Designing a minibinder against a DUF4258 domain protein

The target is a DUF4258 domain-containing protein from an Ignavibacteriales bacterium.

Target sequence: MKTIYTDIFENNIRLTEERWQHIIEREEMIGQEIKIGETLALPDIIKRSNYDSEVYLYYKFYPSTPVTSKYLVVIAKITEDDAFILSSFFTDKIKSGETQWQQ

Starting minibinder sequence: MSFLEFMKDFLSSFSAEELLEMDEEMKEDAFLLIKPMYIGAIAKENGLSLTEEEYEKALESFDKNYPEYEEEMSEYLEEVREEILKKLKQ

A model of the two together, with the target as the first chain:
């Protein structure tokens, strides 16, 4: 599957099939494509990577997931020429870093 | 920067409380985070901004070069947790 999401800043962020196959290696991510889109479009908080200034971590809290209440993190690289998802998974903690945006 | 040096720096970004409370699920989350972060750091050191295809190739290379990275991280985390506990007993 190849999907293009629009984030809160109107970037078009690609999810490739190859990336998706790695994401669903965690079974709880199977069927969660819509939550990825929701997290990019209306995140609770966006952090910028300490290690690559073009990489951003979008977090959204979900009170109900296949496992428990969790944040979804969507990690994306955004450049002038392209934007694509690097990874996504459910997590209990927001990684520390420079806050780029907060609801 | 070597992966070992990066790993120690990456884990130092967690607080002592976070490290002491880290369970197996939180460790697996850290394993998922460290790969794209390391690749990003190395690319930046070399003045590169990777395309999606280049990123996928870098992940393949990482997996070939560090097939036991999760075990190495787990061992290091145990050492750090014990050092934190020793300091709290002093």
């Amino acid at each position: 599957m190849k999907t293009i999401y629009t984030d809160i800043f109107e970037n078009n962020i690609r999810l490739t099939e190859e990336r998706w196959q790695h994401i669903i290696e965690r079974e709880e991510m199977i069927g969660q494509e819509i939550k990825i889109g929701e997290t990019l479009a209306l995140p609770d908080i966006i952090k910028r990577s300490n290690y690559d200034s073009e990489v951003y971590l979008y977090y959204k809290f979900y009170p109900s997931t296949p496992v428990t209440s969790k944040y979804l993190v969507v990690i994306a690289k955004i450049t002038e020429d392209d934007a694509f998802i690097l990874s996504s998974f459910f997590t209990d903690k927001i990684k520390s870093g420079e806050t780029q945006w907060q609801q | 920067m070597s992966f070992l040096e990066f790993m120690k720096d990456f884990l130092s970004s967690f607080s002592a409380e976070e490290l002491l409370e880290m369970d197996e699920e939180m460790k697996e989350d850290a394993f998922l985070l460290i790969k794209p972060m390391y690749i990003g750091a190395i690319a930046k050191e070399n003045g590169l901004s990777l395309t999606e295809e280049e990123y996928e190739k870098a992940l393949e290379s990482f997996d070939k070069n560090y097939p036991e990275y999760e075990e190495e991280m787990s061992e290091y985390l145990e050492e750090v947790r014990e050092e934190i506990l020793k300091k709290l007993k002093q």

Every structure and binding effect described here is predicted by computation rather than measured.

1. The first candidate combines p.Glu25Trp, p.Leu32Asp, p.Lys44Val and p.Ser49Gln. Binder Glu25 forms a salt bridge with target Lys70, Leu32 rests against target Arg26 and Phe89, Lys44 grazes the target's Tyr51 loop, and Ser49 hydrogen-bonds to target Glu54. Predicted binding deteriorates sharply versus the running best, which remains the starting design. Trp25 and Gln49 make only glancing contacts, Val44 meets target Asp52, and Asp32 pairs with target Arg26. Lost polar bonds and a charge against target Phe89 may both be costly, but their effects cannot be separated.

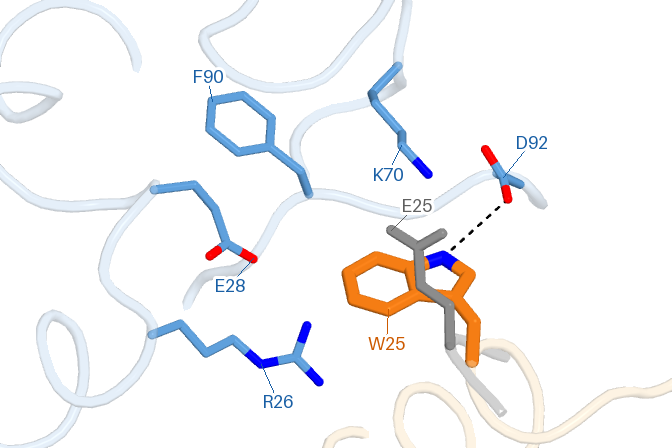
The p.Glu25Trp site, with the old side chain in gray, the new in orange, and target Arg26, Glu28, Lys70, Phe90 and Asp92 in blue. Each close-up shows one of several predicted models, with close polar atoms joined by dashes; the discussion ignores those that don't recur across predictions.

2. The replacement p.Phe14Met changes a binder loop residue that lies against target Lys95. The variant's predicted binding parallels the running best, and it is not adopted. Met14 has no persistent target contact, suggesting that the ring's contact is dispensable, at least when another hydrophobic residue takes its place.

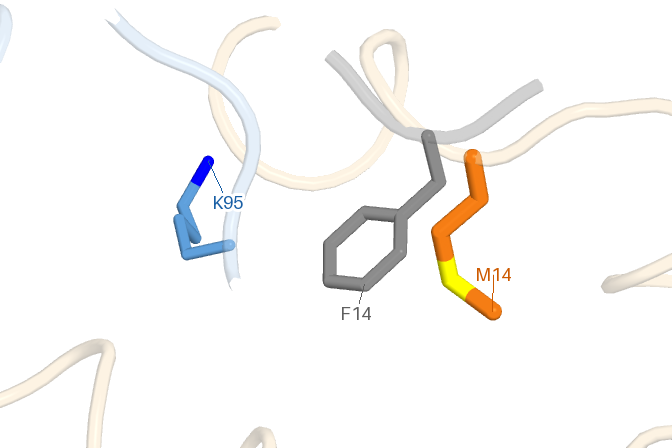
The p.Phe14Met site with target Lys95.

3. In the binder's first helix, p.Phe6Gln replaces a ring that packs against target Tyr51. After this replacement, predicted affinity is much lower, and Phe6 stays. Gln6 still reaches that tyrosine, while binder Met26 and Asp29 lose packing elsewhere. A polar amide may be a poor substitute for an aromatic partner, although the contacts hardly explain so large a loss.

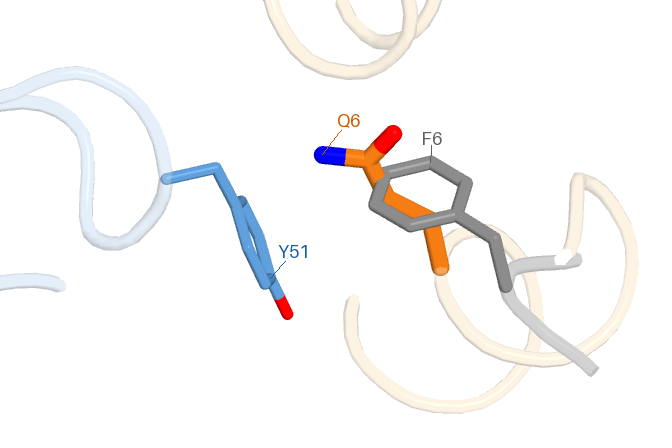
The p.Phe6Gln site with target Tyr51, the old binder superimposed on the new pose.

4. The replacement p.Met26Glu alters a third-helix binder residue that leans on target Lys93. By the model's reckoning, this candidate is a stronger binder and becomes the running best. Glu26 keeps the packing and adds a salt bridge to the lysine, which probably outweighs repulsion from nearby target Asp92.

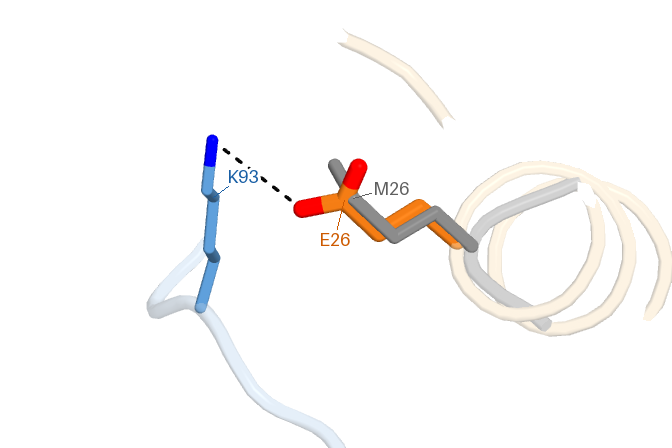
The p.Met26Glu site with target Lys93.

5. Binder Leu50, a loop residue that only brushes target Lys77 and Phe84, is enlarged by p.Leu50Tyr. The replacement is predicted to strengthen binding and is carried forward with Glu26. Tyr50 packs against target Lys77, Phe84 and Leu86, so fuller coverage of this largely nonpolar strand surface may explain the gain. The binder's first helix also rearranges its contacts around target Tyr51.

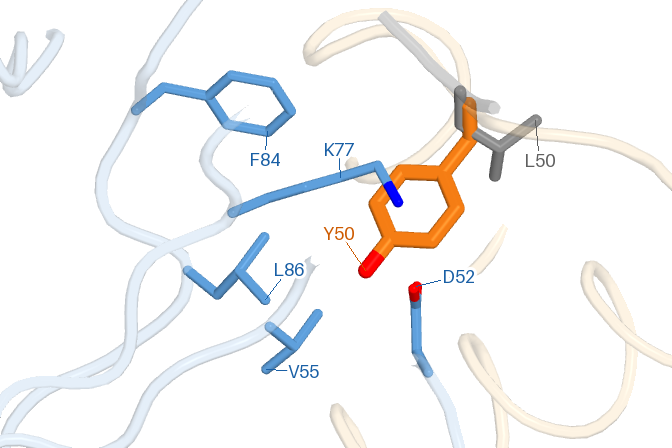
The p.Leu50Tyr site with target Asp52, Val55, Lys77, Phe84 and Leu86.

6. The next candidate carries p.Phe10Trp, at a first-helix binder residue now linked to target Tyr51 by a backbone hydrogen bond. According to the structural model, binding is essentially unaffected, so Phe10 stays. Trp10 packs against target Tyr51 and Lys95, but binder Asp9 and Tyr50 lose some packing, and the changes may cancel.

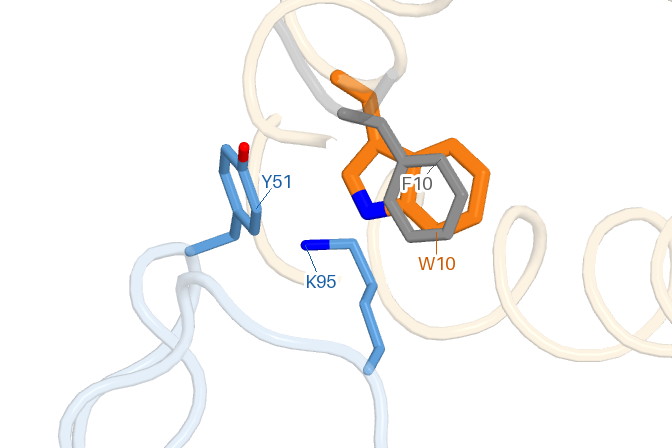
The p.Phe10Trp site with target Tyr51 and Lys95.

7. In the binder's fourth helix, p.Glu52Met removes a salt bridge to target Arg14 and a hydrogen bond to target Thr16 from a residue that also touches target Phe84. Predicted binding holds steady, and the running best is unchanged. Met52 lies against all of these and target Arg19. Nonpolar packing apparently compensates for the lost polar bonds.

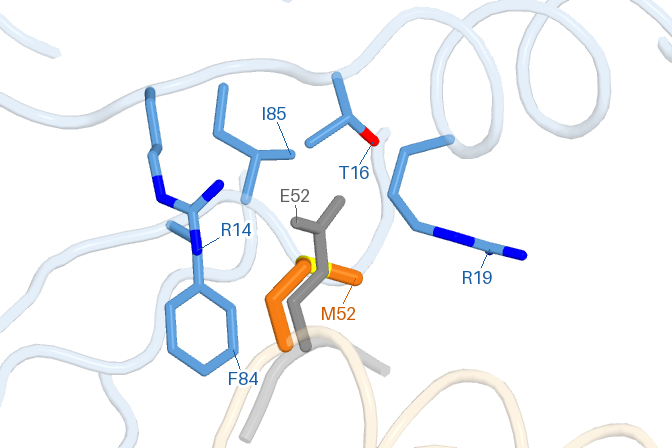
The p.Glu52Met site with target Arg14, Thr16, Arg19 and Phe84.

8. The replacement p.Glu25Tyr falls at a third-helix binder position that has no lasting target contact in the running best. This variant's predicted binding is on a par with the running best, and it is set aside. Tyr25 packs against target Arg26 and Lys70 and hydrogen-bonds to target Glu28 and the Phe90 backbone. Binder Asp9 and Phe10 meanwhile lose hydrogen bonds to target Tyr51, perhaps offsetting the gain.

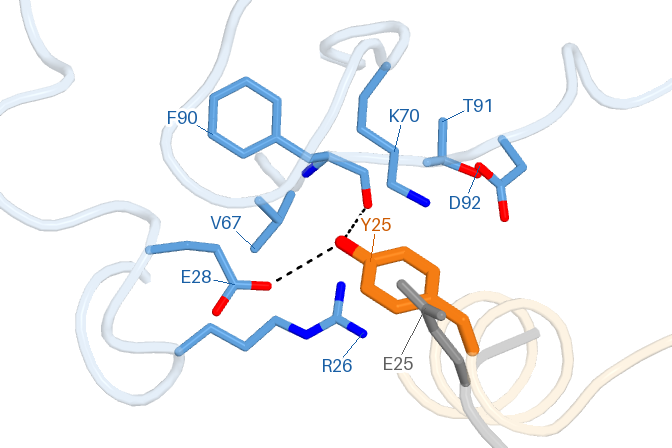
The p.Glu25Tyr site with target Arg26, Glu28, Lys70 and Phe90, the old binder superimposed on the new pose.

9. With p.Glu52Lys, the charge is reversed on the binder residue that contacts target Arg14, Thr16 and Phe84. After this replacement, predicted affinity is lower, and Glu52 is retained. Lys52 keeps the hydrogen bond to target Thr16 and pairs with target Glu18, but gives up target Arg14. Since neutral methionine is tolerated, the likely problem is a positive charge near target Arg14 and Arg19.

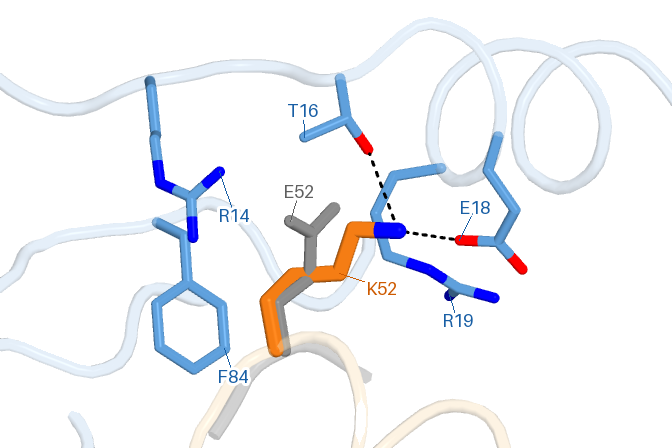
The p.Glu52Lys site with target Arg14, Thr16, Glu18, Arg19 and Phe84.

10. In the binder's second helix, p.Glu18Ala removes a salt bridge to target Lys95. The model rates this candidate about as good a binder as the running best, which stands. Ala18 merely skims target Lys93, while binder Phe10 regains contact with target Lys95. The salt bridge seems to contribute little, as is common for surface ion pairs.

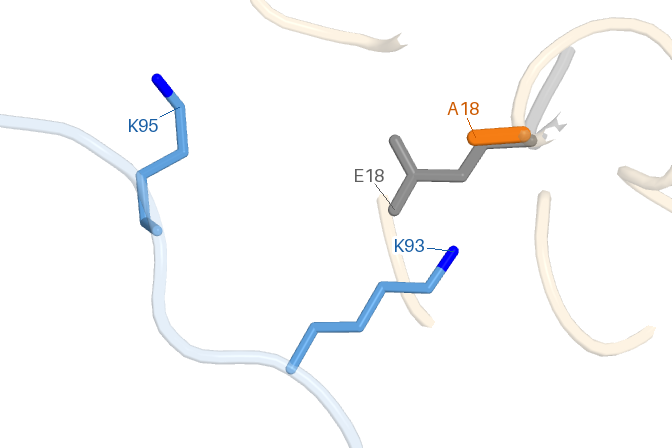
The p.Glu18Ala site with target Lys93 and Lys95.

11. This candidate combines p.Ser13Glu, p.Glu18Gln, p.Met37Tyr and p.Tyr55Gly. Binder Ser13 grazes target Lys95 and Glu18 pairs with it, while Met37 packs against target Ser49 and Tyr51. Binder Tyr55 rests on target Arg19 and Leu86 and hydrogen-bonds to the latter's backbone. The set is predicted to weaken binding greatly and is discarded. The model cannot place this binder reliably, so its new contacts are unknown. Glycine removes a large anchor and can destabilize a helix, making it a plausible but unproven cause.

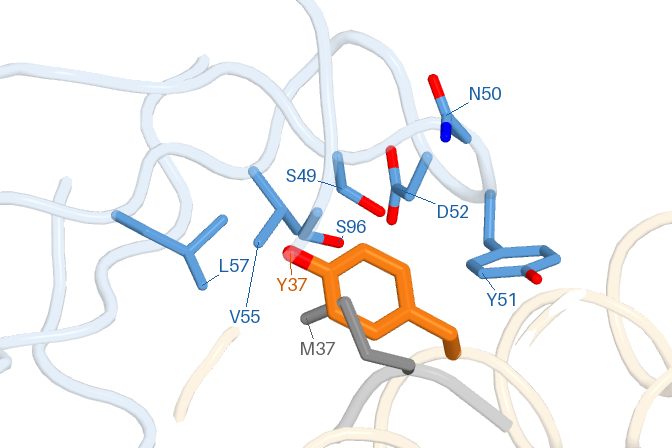
The p.Met37Tyr site with target Ser49, Tyr51, Val55 and Leu57, the variant superimposed on the earlier design's pose.

12. The replacement p.Met37Asp puts a charge on the third-helix binder residue beside target Ser49 and Tyr51. According to the structural model, binding is about the same, and Met37 stays. Asp37 still touches target Tyr51, hydrogen-bonds to target Ser49 and forms a salt bridge with target Lys95. That lysine loses its contacts with binder Phe14 and Glu18, so the result may be an even exchange.

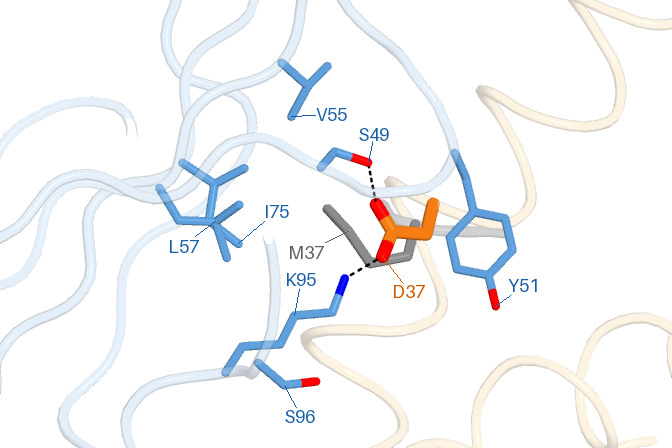
The p.Met37Asp site with target Ser49, Tyr51 and Lys95.

13. The replacement p.Phe14Gln returns to the binder loop residue lying against target Lys95. Predicted binding deteriorates versus the running best, so Phe14 is kept. Gln14 holds no lasting target contact, but neither does the tolerated methionine, so that loss cannot explain the difference. Hydrophobicity here may instead support the binder's own structure.

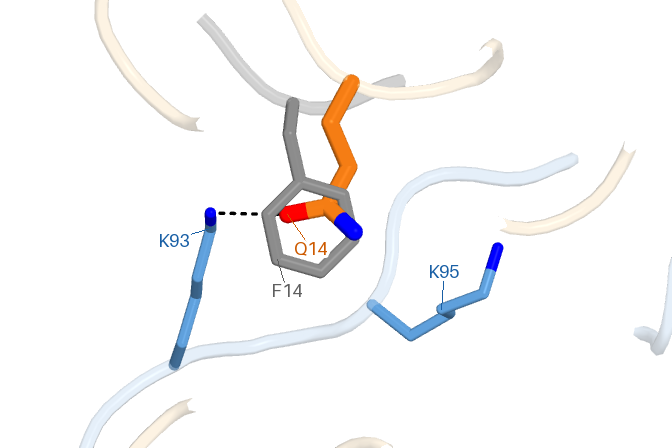
The p.Phe14Gln site with target Lys93 and Lys95.

14. The next candidate combines p.Glu18Asn, p.Asp29Ser, p.Leu33Glu and p.Glu56Asn. Binder Glu18, Asp29 and Glu56 form salt bridges with target Lys95, Arg26 and Arg19, respectively, while Leu33 lightly touches target Leu57, Ile75, Phe89 and Lys95. In the prediction, the variant underperforms the running best and is dropped. Asn18 and Ser29 make only faint contact, Glu33 lies against target Lys95, and Asn56 hydrogen-bonds to target Glu18 and Arg19. The lost ion pairs or the new charge beside a hydrophobic patch could be responsible.

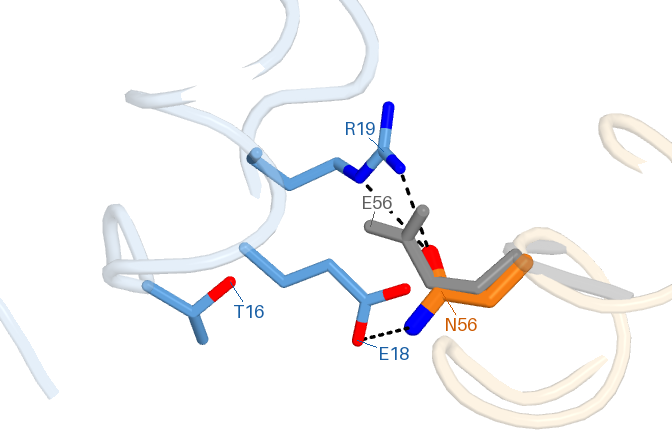
The p.Glu56Asn site with target Thr16, Glu18 and Arg19.

15. This candidate joins p.Glu25Tyr, p.Asp29Ser, p.Leu59Phe and the reversion p.Tyr50Leu. Binder Glu25 lacks a stable partner, Asp29 pairs with target Arg26, Leu59 grazes target Arg19, and Tyr50 covers target Lys77, Phe84 and Leu86. After these replacements, predicted affinity is higher, and the candidate becomes the running best. Tyr25 packs among target Arg26, Glu28, Val67, Lys70 and Phe90, with hydrogen bonds to Arg26 and Glu28. Ser29 hydrogen-bonds to target Arg26 and the Phe90 backbone, Phe59 rests on target Arg19, and Leu50 again makes little contact. Tyr25 alone gives no gain and Ser29 also appears in a weaker candidate, so the benefit may depend on the combination.

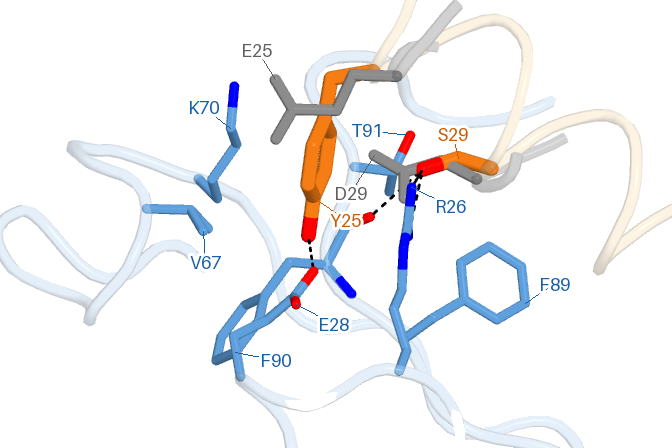
The p.Glu25Tyr and p.Asp29Ser sites with target Arg26, Glu28, Val67, Lys70, Phe89 and Phe90, the old binder superimposed on the new pose.

16. Another candidate combines p.Phe10Trp, p.Ser29Leu, p.Glu52Gln and p.Tyr55Phe. Binder Phe10 touches target Tyr51 and Lys95, Ser29 bonds to target Arg26 and Phe90, Glu52 bonds to target Thr16, and Tyr55 now covers target Lys77, Phe84 and Leu86. By the model's reckoning, this is a much weaker binder, and the running best stands. Trp10, Gln52 and Phe55 preserve their packing, and Leu29 meets target Arg26, Phe89 and Thr91, but the hydrogen bonds from binder positions 29 and 52 disappear. Since Trp10 and Met52 are each tolerated in an earlier design, suspicion falls on Leu29 or Phe55, though neither is tested alone.

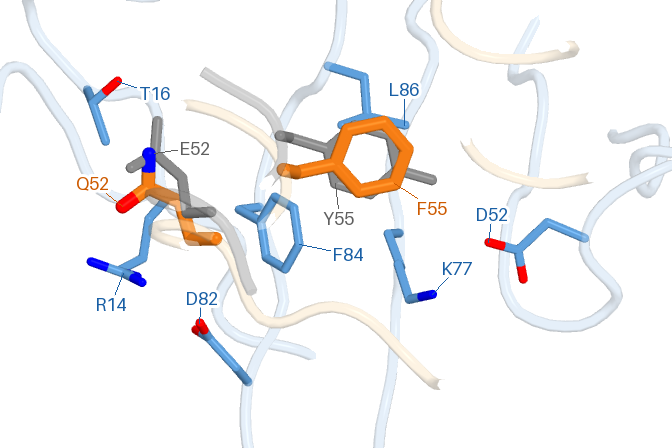
The p.Tyr55Phe and p.Glu52Gln sites with target Arg14, Thr16, Lys77, Phe84 and Leu86.

17. The replacement p.Met37His alters a binder residue that packs against target Tyr51. It is predicted to leave binding about unchanged and is not adopted. His37 keeps that contact and adds target Leu57. Together with the aspartate result, this suggests a position tolerant of varied chemistry.

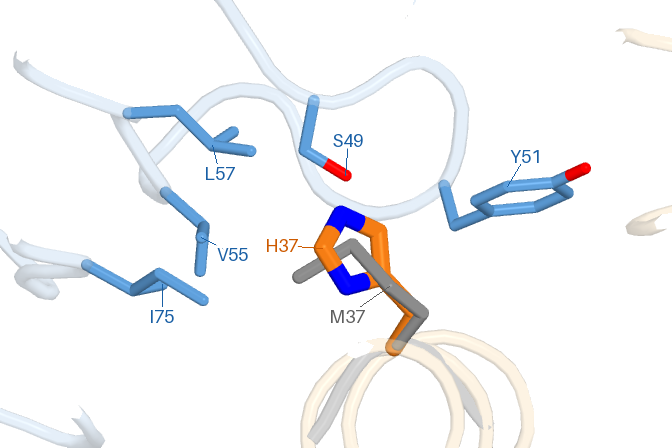
The p.Met37His site with target Ser49, Tyr51, Val55, Leu57 and Ile75.

The best design overall is candidate 15, which differs from the start by p.Glu25Tyr, p.Met26Glu, p.Asp29Ser and p.Leu59Phe. It is predicted to bind far better than the starting design, with a confidently modelled interface.

Final minibinder sequence: MSFLEFMKDFLSSFSAEELLEMDEYEKESAFLLIKPMYIGAIAKENGLSLTEEEYEKAFESFDKNYPEYEEEMSEYLEEVREEILKKLKQ

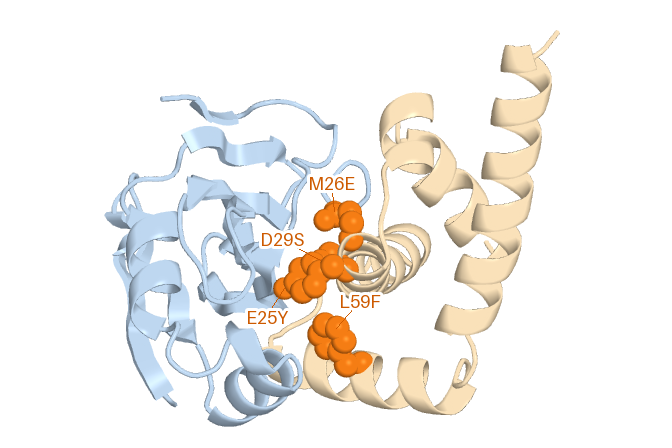
The final complex, with the target in pale blue, the binder in pale orange and the side chains that differ from the start as orange spheres.

For this target, the predictions favor an aromatic residue at binder position 6 against target Tyr51, a hydrophobic residue at 14, and glutamate at 26 near target Lys93. They favor ring coverage of target Lys77, Phe84 and Leu86, supplied by binder Tyr50 at one stage and by Tyr55 in the final design. As a set, they also favor binder Tyr25 and Ser29 hydrogen-bonding around target Arg26, with Phe59 against target Arg19. Binder positions 10, 18 and 37 allow some variation, and 52 accepts glutamate or methionine.

The predictions disfavor glutamine at binder positions 6 and 14 and lysine at 52. More tentatively, because the evidence comes from combined replacements, they argue against acidic residues at 32 and 33 near target Phe89, leucine at 29, and giving up Tyr55.